The target is a NIPSNAP protein from Micromonosporaceae.

Target sequence: MIAEFRTYRCAAADLDRLAARLHAAAVPVLTDLGAEVLGPWNRIRPEGGELRYVVHWRDAAHQEQGWLEFARDRRWIEARRSPIAITIDRDVWSV

Starting nanobody, numbered sequentially: QVQLVESGGGLVQPGRSLRLSCAASGYTLSDLETAWYRQAPGKQRELVASIYVDGGTNYADSVKGRFTISRDNGKNTVYLQMNSLKPEDTAVYYCNVFLQEYWGQGTQVTVSS

This is the structural model for those sequences.
Amino acid sequence: MIAEFRTYRCAAADLDRLAARLHAAAVPVLTDLGAEVLGPWNRIRPEGGELRYVVHWRDAAHQEQGWLEFARDRRWIEARRSPIAITIDRDVWSV
Amino acid sequence: QVQLVESGGGLVQPGRSLRLSCAASGYTLSDLETAWYRQAPGKQRELVASIYVDGGTNYADSVKGRFTISRDNGKNTVYLQMNSLKPEDTAVYYCNVFLQEYWGQGTQVTVSS
């Protein structure tokens, strides 16, 4: 079991739209790929908007293939055509 | 080991062109979205252009019509063609693989008279 912590940072004005996109597109796609998603949770900081979620993968191979298949899913591709400037921090733990 | 190496930056006069390259090793760039970001001194990093897995592209408003992102799968390289360069395009340009968050070290672009 792998827990992948992902923190997204964006402009504060974009946070609600980012959260909605994660709920409507990213979470359903990850779930269909056999991952478990916790969150997302969000907050406003002086630096901008912050959103965090956790993805549970069976193992490293599932994680790697999962992200490759995620990137090709039409729901995600269509969501990304209305871009939000974000930076991503990821941290991976064995469970 | 995944490595991204940006190149093609330099000092140019306004109105001129540059082509940036992002060459990847240890990873196939067509498997995930690739993006160019830029960061000017004292400013936040901003998204410039993206190329998606299906070949679709997207651009920041400030560069639409002037910049073109493209991918050469045979060379495992993503390009940023920058035309009609302006002083406000001065920045360090970074290549990024989205989702896995691989970053290059950046290449400096300076547009000055």

All structures and outcomes here are computed predictions, untested by experiment.

## Candidate 1

Q: Are E33→Q and Y52→Q together likely to harm binding?

A: Yes, they are predicted to. Binder E33 (CDR1) forms a salt bridge with target R80, while Y52 (CDR2) hydrogen-bonds to that arginine's backbone and lies against target R80 and R81. The glutamines remove a charge and a ring, and no reliable pose emerges. Either could be responsible. The start remains the running best.

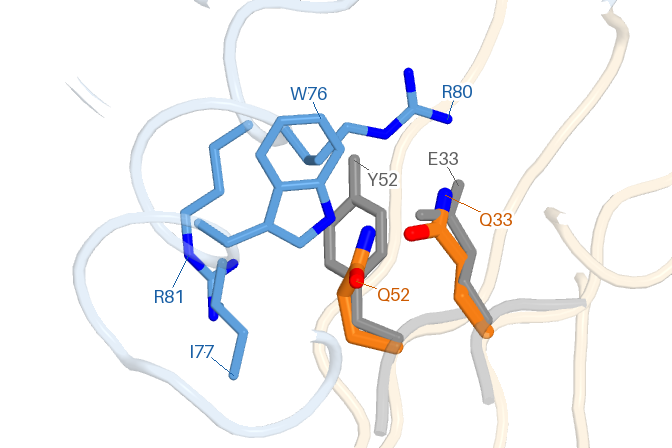
E33→Q and Y52→Q overlaid on the earlier pose near target R80 and R81, with old side chains gray, new ones orange and target residues blue. Here and below, any dashes link polar atoms that lie close in one sampled model; the discussion ignores those that don't recur across predictions.

## Candidate 2

Q: D31→E: keep or toss, binding-wise?

A: Either; predicted binding is about the same. This CDR1 position still touches target L68 but loses its salt bridge to target R72, suggesting the bridge matters little. D31 stays.

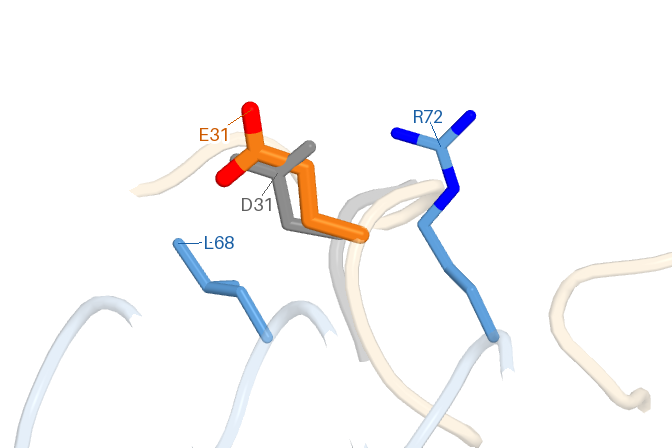
D31→E beside target L68 and R72.

## Candidate 3

Q: Is F98→V worth synthesizing for tighter binding?

A: Probably not; predicted binding looks unchanged. In CDR3, F98 nestles among target W76, R80, I86 and I88, whereas valine only grazes R80 and I88. The contacts do not explain why this costs so little. F98 stays.

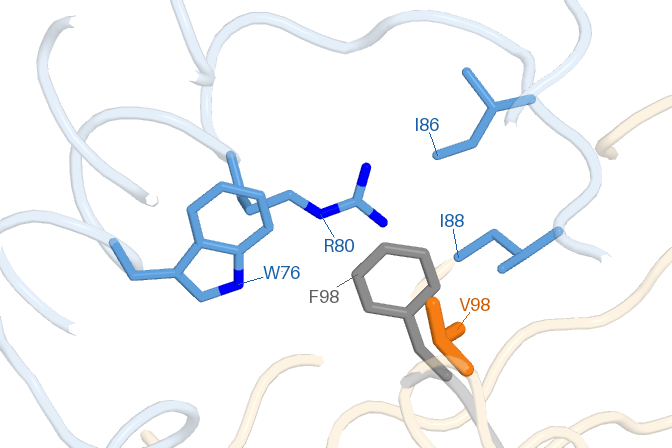
F98→V among target W76, R80, I86 and I88.

## Candidate 4

Q: Is L32→M worth pursuing for binding?

A: Yes, it is predicted to bind better. In CDR1, leucine touches target A71, and methionine reaches W67 on the same helix as well. Its longer, flexible chain probably suits this nonpolar surface. This becomes the running best.

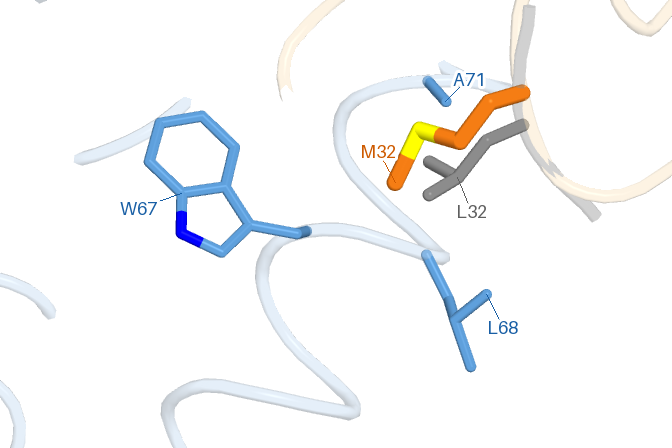
L32→M beside target W67, L68 and A71.

## Candidate 5

Q: Are M32→I and E101→K likely to hurt binding?

A: Yes, the predicted harm is large. Binder M32 touches target W67 and A71, and E101 (CDR3) rests against target I88 and hydrogen-bonds to its backbone. The variant has no dependable pose. Isoleucine's shorter reach or lysine's positive charge near target R90 could be the cause. Neither is kept.

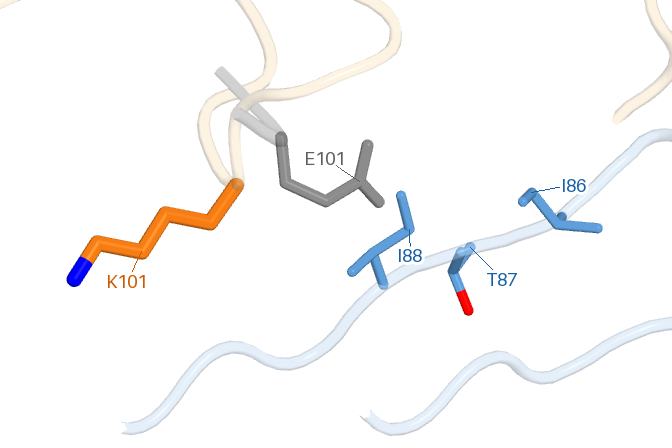
E101→K overlaid on the earlier pose near target I86, T87 and I88.

## Candidate 6

Q: E33→D with E101→I: keep or toss?

A: Toss; predicted binding falls sharply, and the pose is uncertain. Aspartate shortens the acid that pairs with target R80, while isoleucine puts a branched, nonpolar group beside the target strand at I88. This pair alone cannot separate their effects.

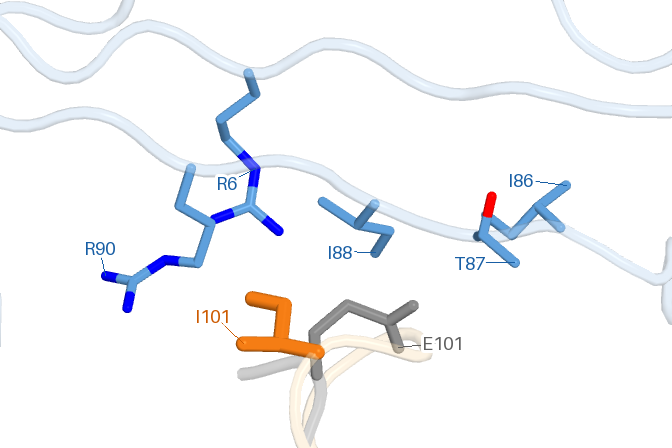
E101→I overlaid on the earlier pose near target R6, I88 and R90.

## Candidate 7

Q: Is N58→M with E101→M worth making for tighter binding?

A: No, it is predicted to bind worse. In the running best, N58 (CDR2) touches target R81 and P83 and hydrogen-bonds to the R81 backbone, as E101 does to target I88. Two polar side chains become greasy, which may suit these backbone edges poorly, and no convincing pose results. Both replacements are dropped.

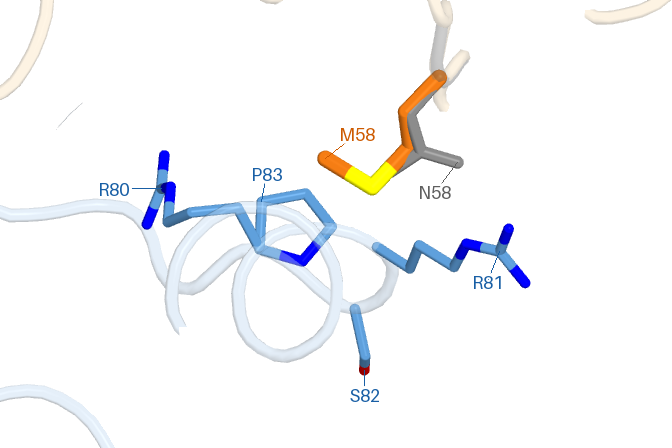
N58→M overlaid on the earlier pose near target R80, R81 and P83.

## Candidate 8

Q: Is F98→W with L99→Q worth pursuing?

A: No, modelled binding is worse, with no trustworthy pose. Binder L99 (CDR3) sits against target W67 and F70, its backbone bonded to target R6. Glutamine may be too polar for that aromatic patch, or tryptophan too large for the space by target W76 and I88. Neither is kept.

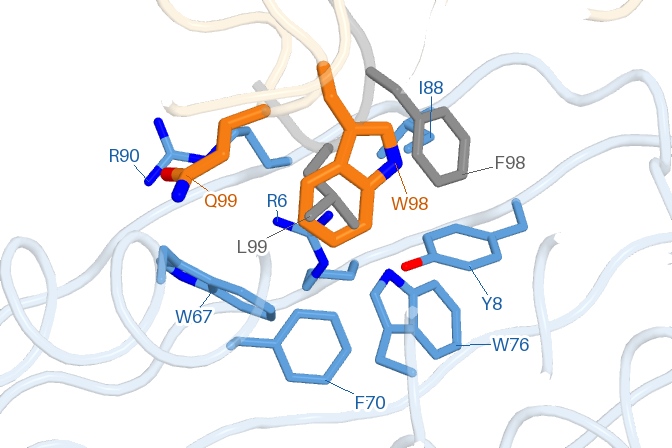
F98→W and L99→Q near target W67, F70, W76 and I88.

## Candidate 9

Q: Are E33→D and Q100→F likely to harm binding?

A: Yes, harm is predicted, and the pose is unresolved. Binder Q100 (CDR3) hydrogen-bonds to target R90, which a phenylalanine side chain cannot do. The shorter acid facing target R80 might also contribute. The running best stands.

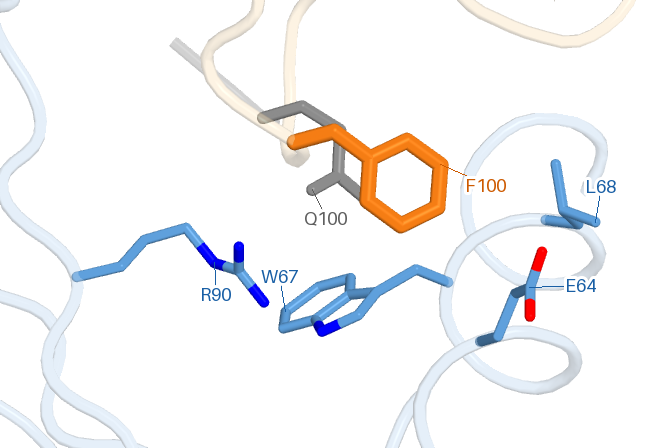
Q100→F near target W67 and R90.

## Candidate 10

Q: E33→D with E101→S: keep or toss?

A: Keep; predicted binding improves, making this the running best. D33 preserves the salt bridge to target R80. S101 retains the hydrogen bond to the target I88 backbone and also touches R90. Binder L99 gains target W76 and the Q100 backbone bonds to target R90, though some CDR2 contacts loosen.

Candidate 6 differs only in having isoleucine at 101, so serine is clearly preferred to it, probably because a small polar group fits against the strand. Whether D33 itself helps is unknown.

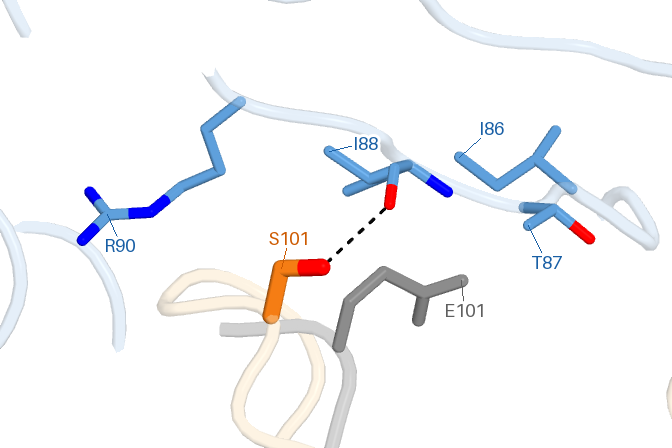
E101→S beside target T87, I88 and R90.

## Candidate 11

Q: Is D33→Y with S101→V worth synthesizing?

A: No, it is predicted to bind far worse and has no reliable pose. Tyrosine removes the charge facing target R80. Valine, like isoleucine earlier, brings a branched, nonpolar group to target I88. Either could do the damage, and both are discarded.

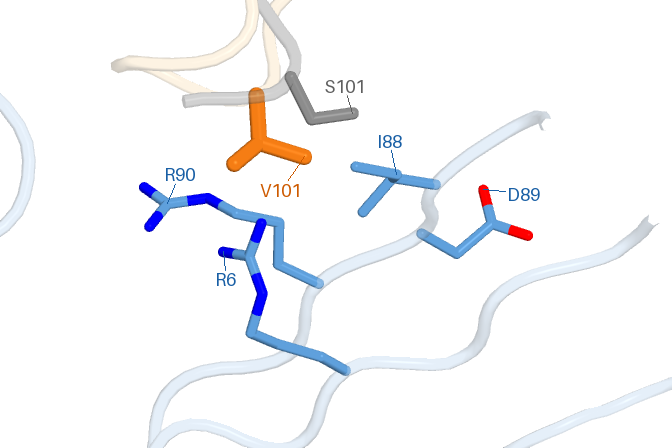
S101→V overlaid on the earlier pose near target I88, D89 and R90.

## Candidate 12

Q: Is Q100→P worth pursuing for binding?

A: No, predicted binding is much worse, and no clear pose is found. Binder Q100 touches target W67 and bonds through its backbone to target R90. Proline lacks a backbone NH and restricts the chain's shape, so it probably distorts this part of CDR3. Q100 stays.

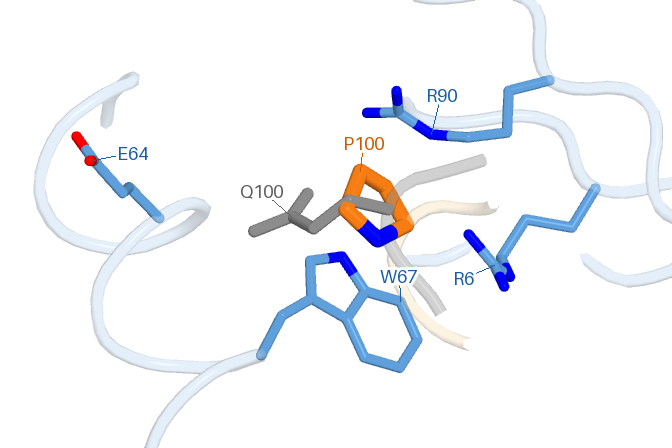
Q100→P near target R6, W67 and R90.

## Candidate 13

Q: Are D33→E and S101→Y likely to be harmful?

A: Yes, binding is expected to weaken. E33 still pairs with target R80, but Y101 touches only target R90, giving up the contact and backbone hydrogen bond with I88. Binder Y37 also loses target T87. The ring probably fits the strand poorly, outweighing regained CDR2 contacts. D33 and S101 stay.

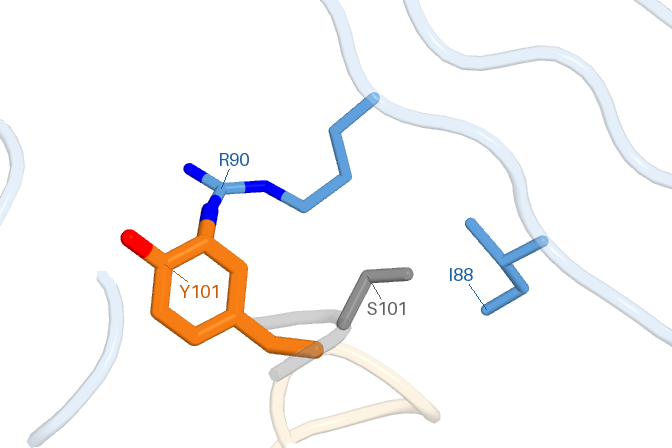
S101→Y beside target I88 and R90.

## Candidate 14

Q: Y27→K: keep or toss, binding-wise?

A: Keep; predicted binding improves greatly. In CDR1, tyrosine only brushes target L68, whereas lysine forms a salt bridge with E64 on the target helix. That charge pairing likely drives the gain. Binder D33 also gains a hydrogen bond to target W76, and Y102 one to target R90, while M32 leaves target W67 and A71. This is the new running best.

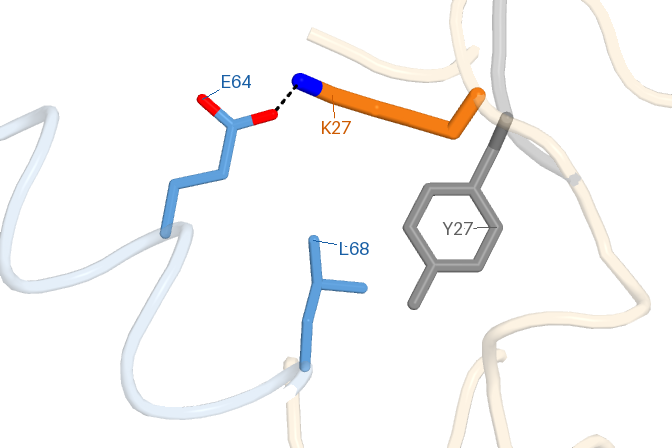
Y27→K beside target E64 and L68.

## Candidate 15

Q: Is V53→L with Q100→P worth making for tighter binding?

A: No, predicted binding is far worse, with an uncertain pose. Binder V53 (CDR2) lies against target A71 and R72, where leucine adds bulk. Proline at 100 was already damaging alone, so this says little about leucine. Neither is kept.

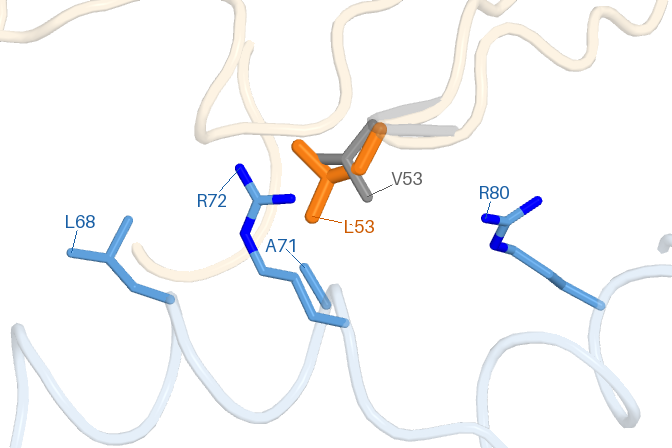
V53→L overlaid on the earlier pose near target A71 and R72.

## Candidate 16

Q: Is L99→P with Q100→P worth pursuing?

A: No, it is modelled to bind far worse. P99 still touches target W67, F70 and A71 but loses W76. The backbone bond to target R6 moves from binder position 99 to 100, and the one to target R90 disappears. Consecutive prolines seem to shift CDR3 out of register. Both are dropped.

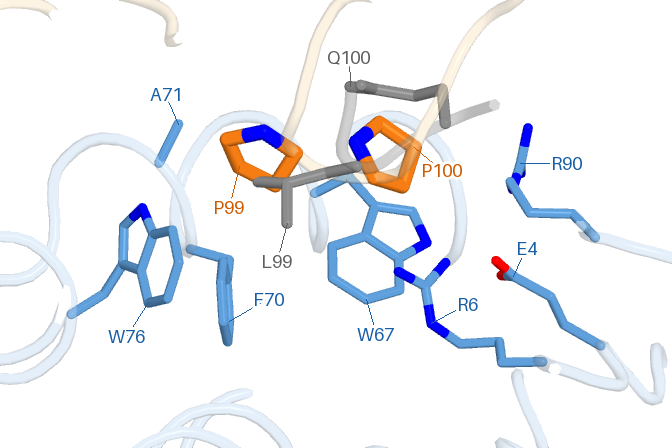
L99→P and Q100→P among target R6, W67, F70, W76 and R90.

## Candidate 17

Q: Are G56→I and Q100→P likely to harm binding?

A: Yes, severe harm is predicted, and no firm pose appears. Binder G56 (CDR2) has no stable target contact to lose. Proline again replaces the glutamine by target W67 and R90, which could explain the whole result. The running best stands.

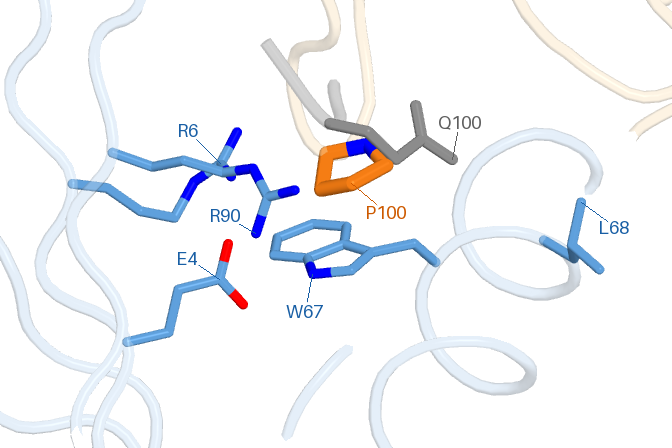
Q100→P near target R6, W67 and R90.

## Candidate 18

Q: S30→R with G56→I: keep or toss?

A: Keep; predicted binding improves. Binder position 30 (CDR1) makes no lasting target contact before or after, I56 only skims target R80, and binder D31 loses its salt bridge to target R72. These contacts do not explain the gain, and neither replacement can be credited alone. Both join the running best.

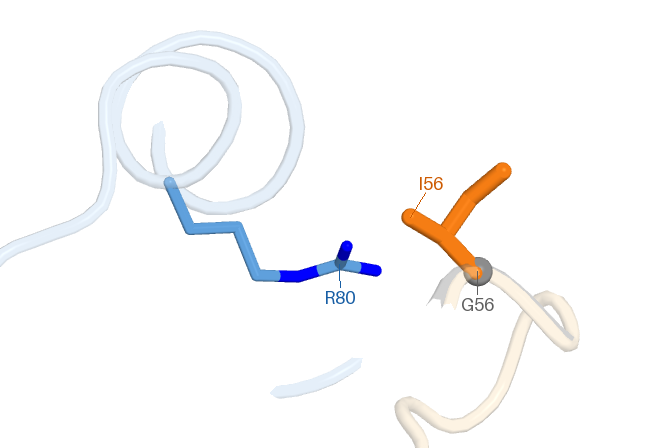
G56→I beside target R80.

## What the target wants

Candidate 18 is the best overall, predicted to bind far better than the start and with a confidently modelled interface. It carries Y27→K, S30→R, L32→M, E33→D, G56→I and E101→S.

Final sequence: QVQLVESGGGLVQPGRSLRLSCAASGKTLRDMDTAWYRQAPGKQRELVASIYVDGITNYADSVKGRFTISRDNGKNTVYLQMNSLKPEDTAVYYCNVFLQSYWGQGTQVTVSS

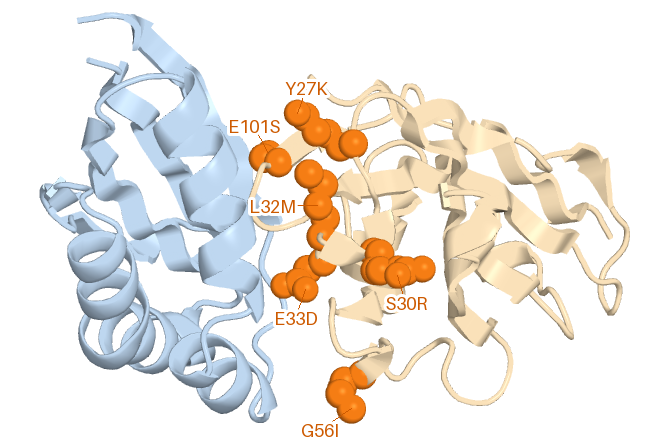
The final complex, with the target pale blue, the binder pale orange and changed side chains as orange spheres.

Along the target's helices, the predictions favor lysine at binder position 27 opposite target E64, and a flexible nonpolar methionine at 32, which ends up against target L68. Every running best has an acid at 33 near target W76 and R80. In the final model, D33 bonds to W76 while binder D54 pairs with R80. Binder L99 covers target W67, F70, A71 and W76, and neighboring position 98 tolerates either phenylalanine or valine.

Along the target's strands, the predictions favor preserving hydrogen bonds from binder 99 to target R6, from 100 to R90 and from 101 to I88, with glutamine at 100 and a small, polar serine at 101. Framework Y37 adds a bond to the target I86 backbone.

The clearest thing to avoid is proline at 100. The predictions also lean against bulky, nonpolar or positive side chains at 101 and against losing the acid at 33, though those changes were only tried in pairs.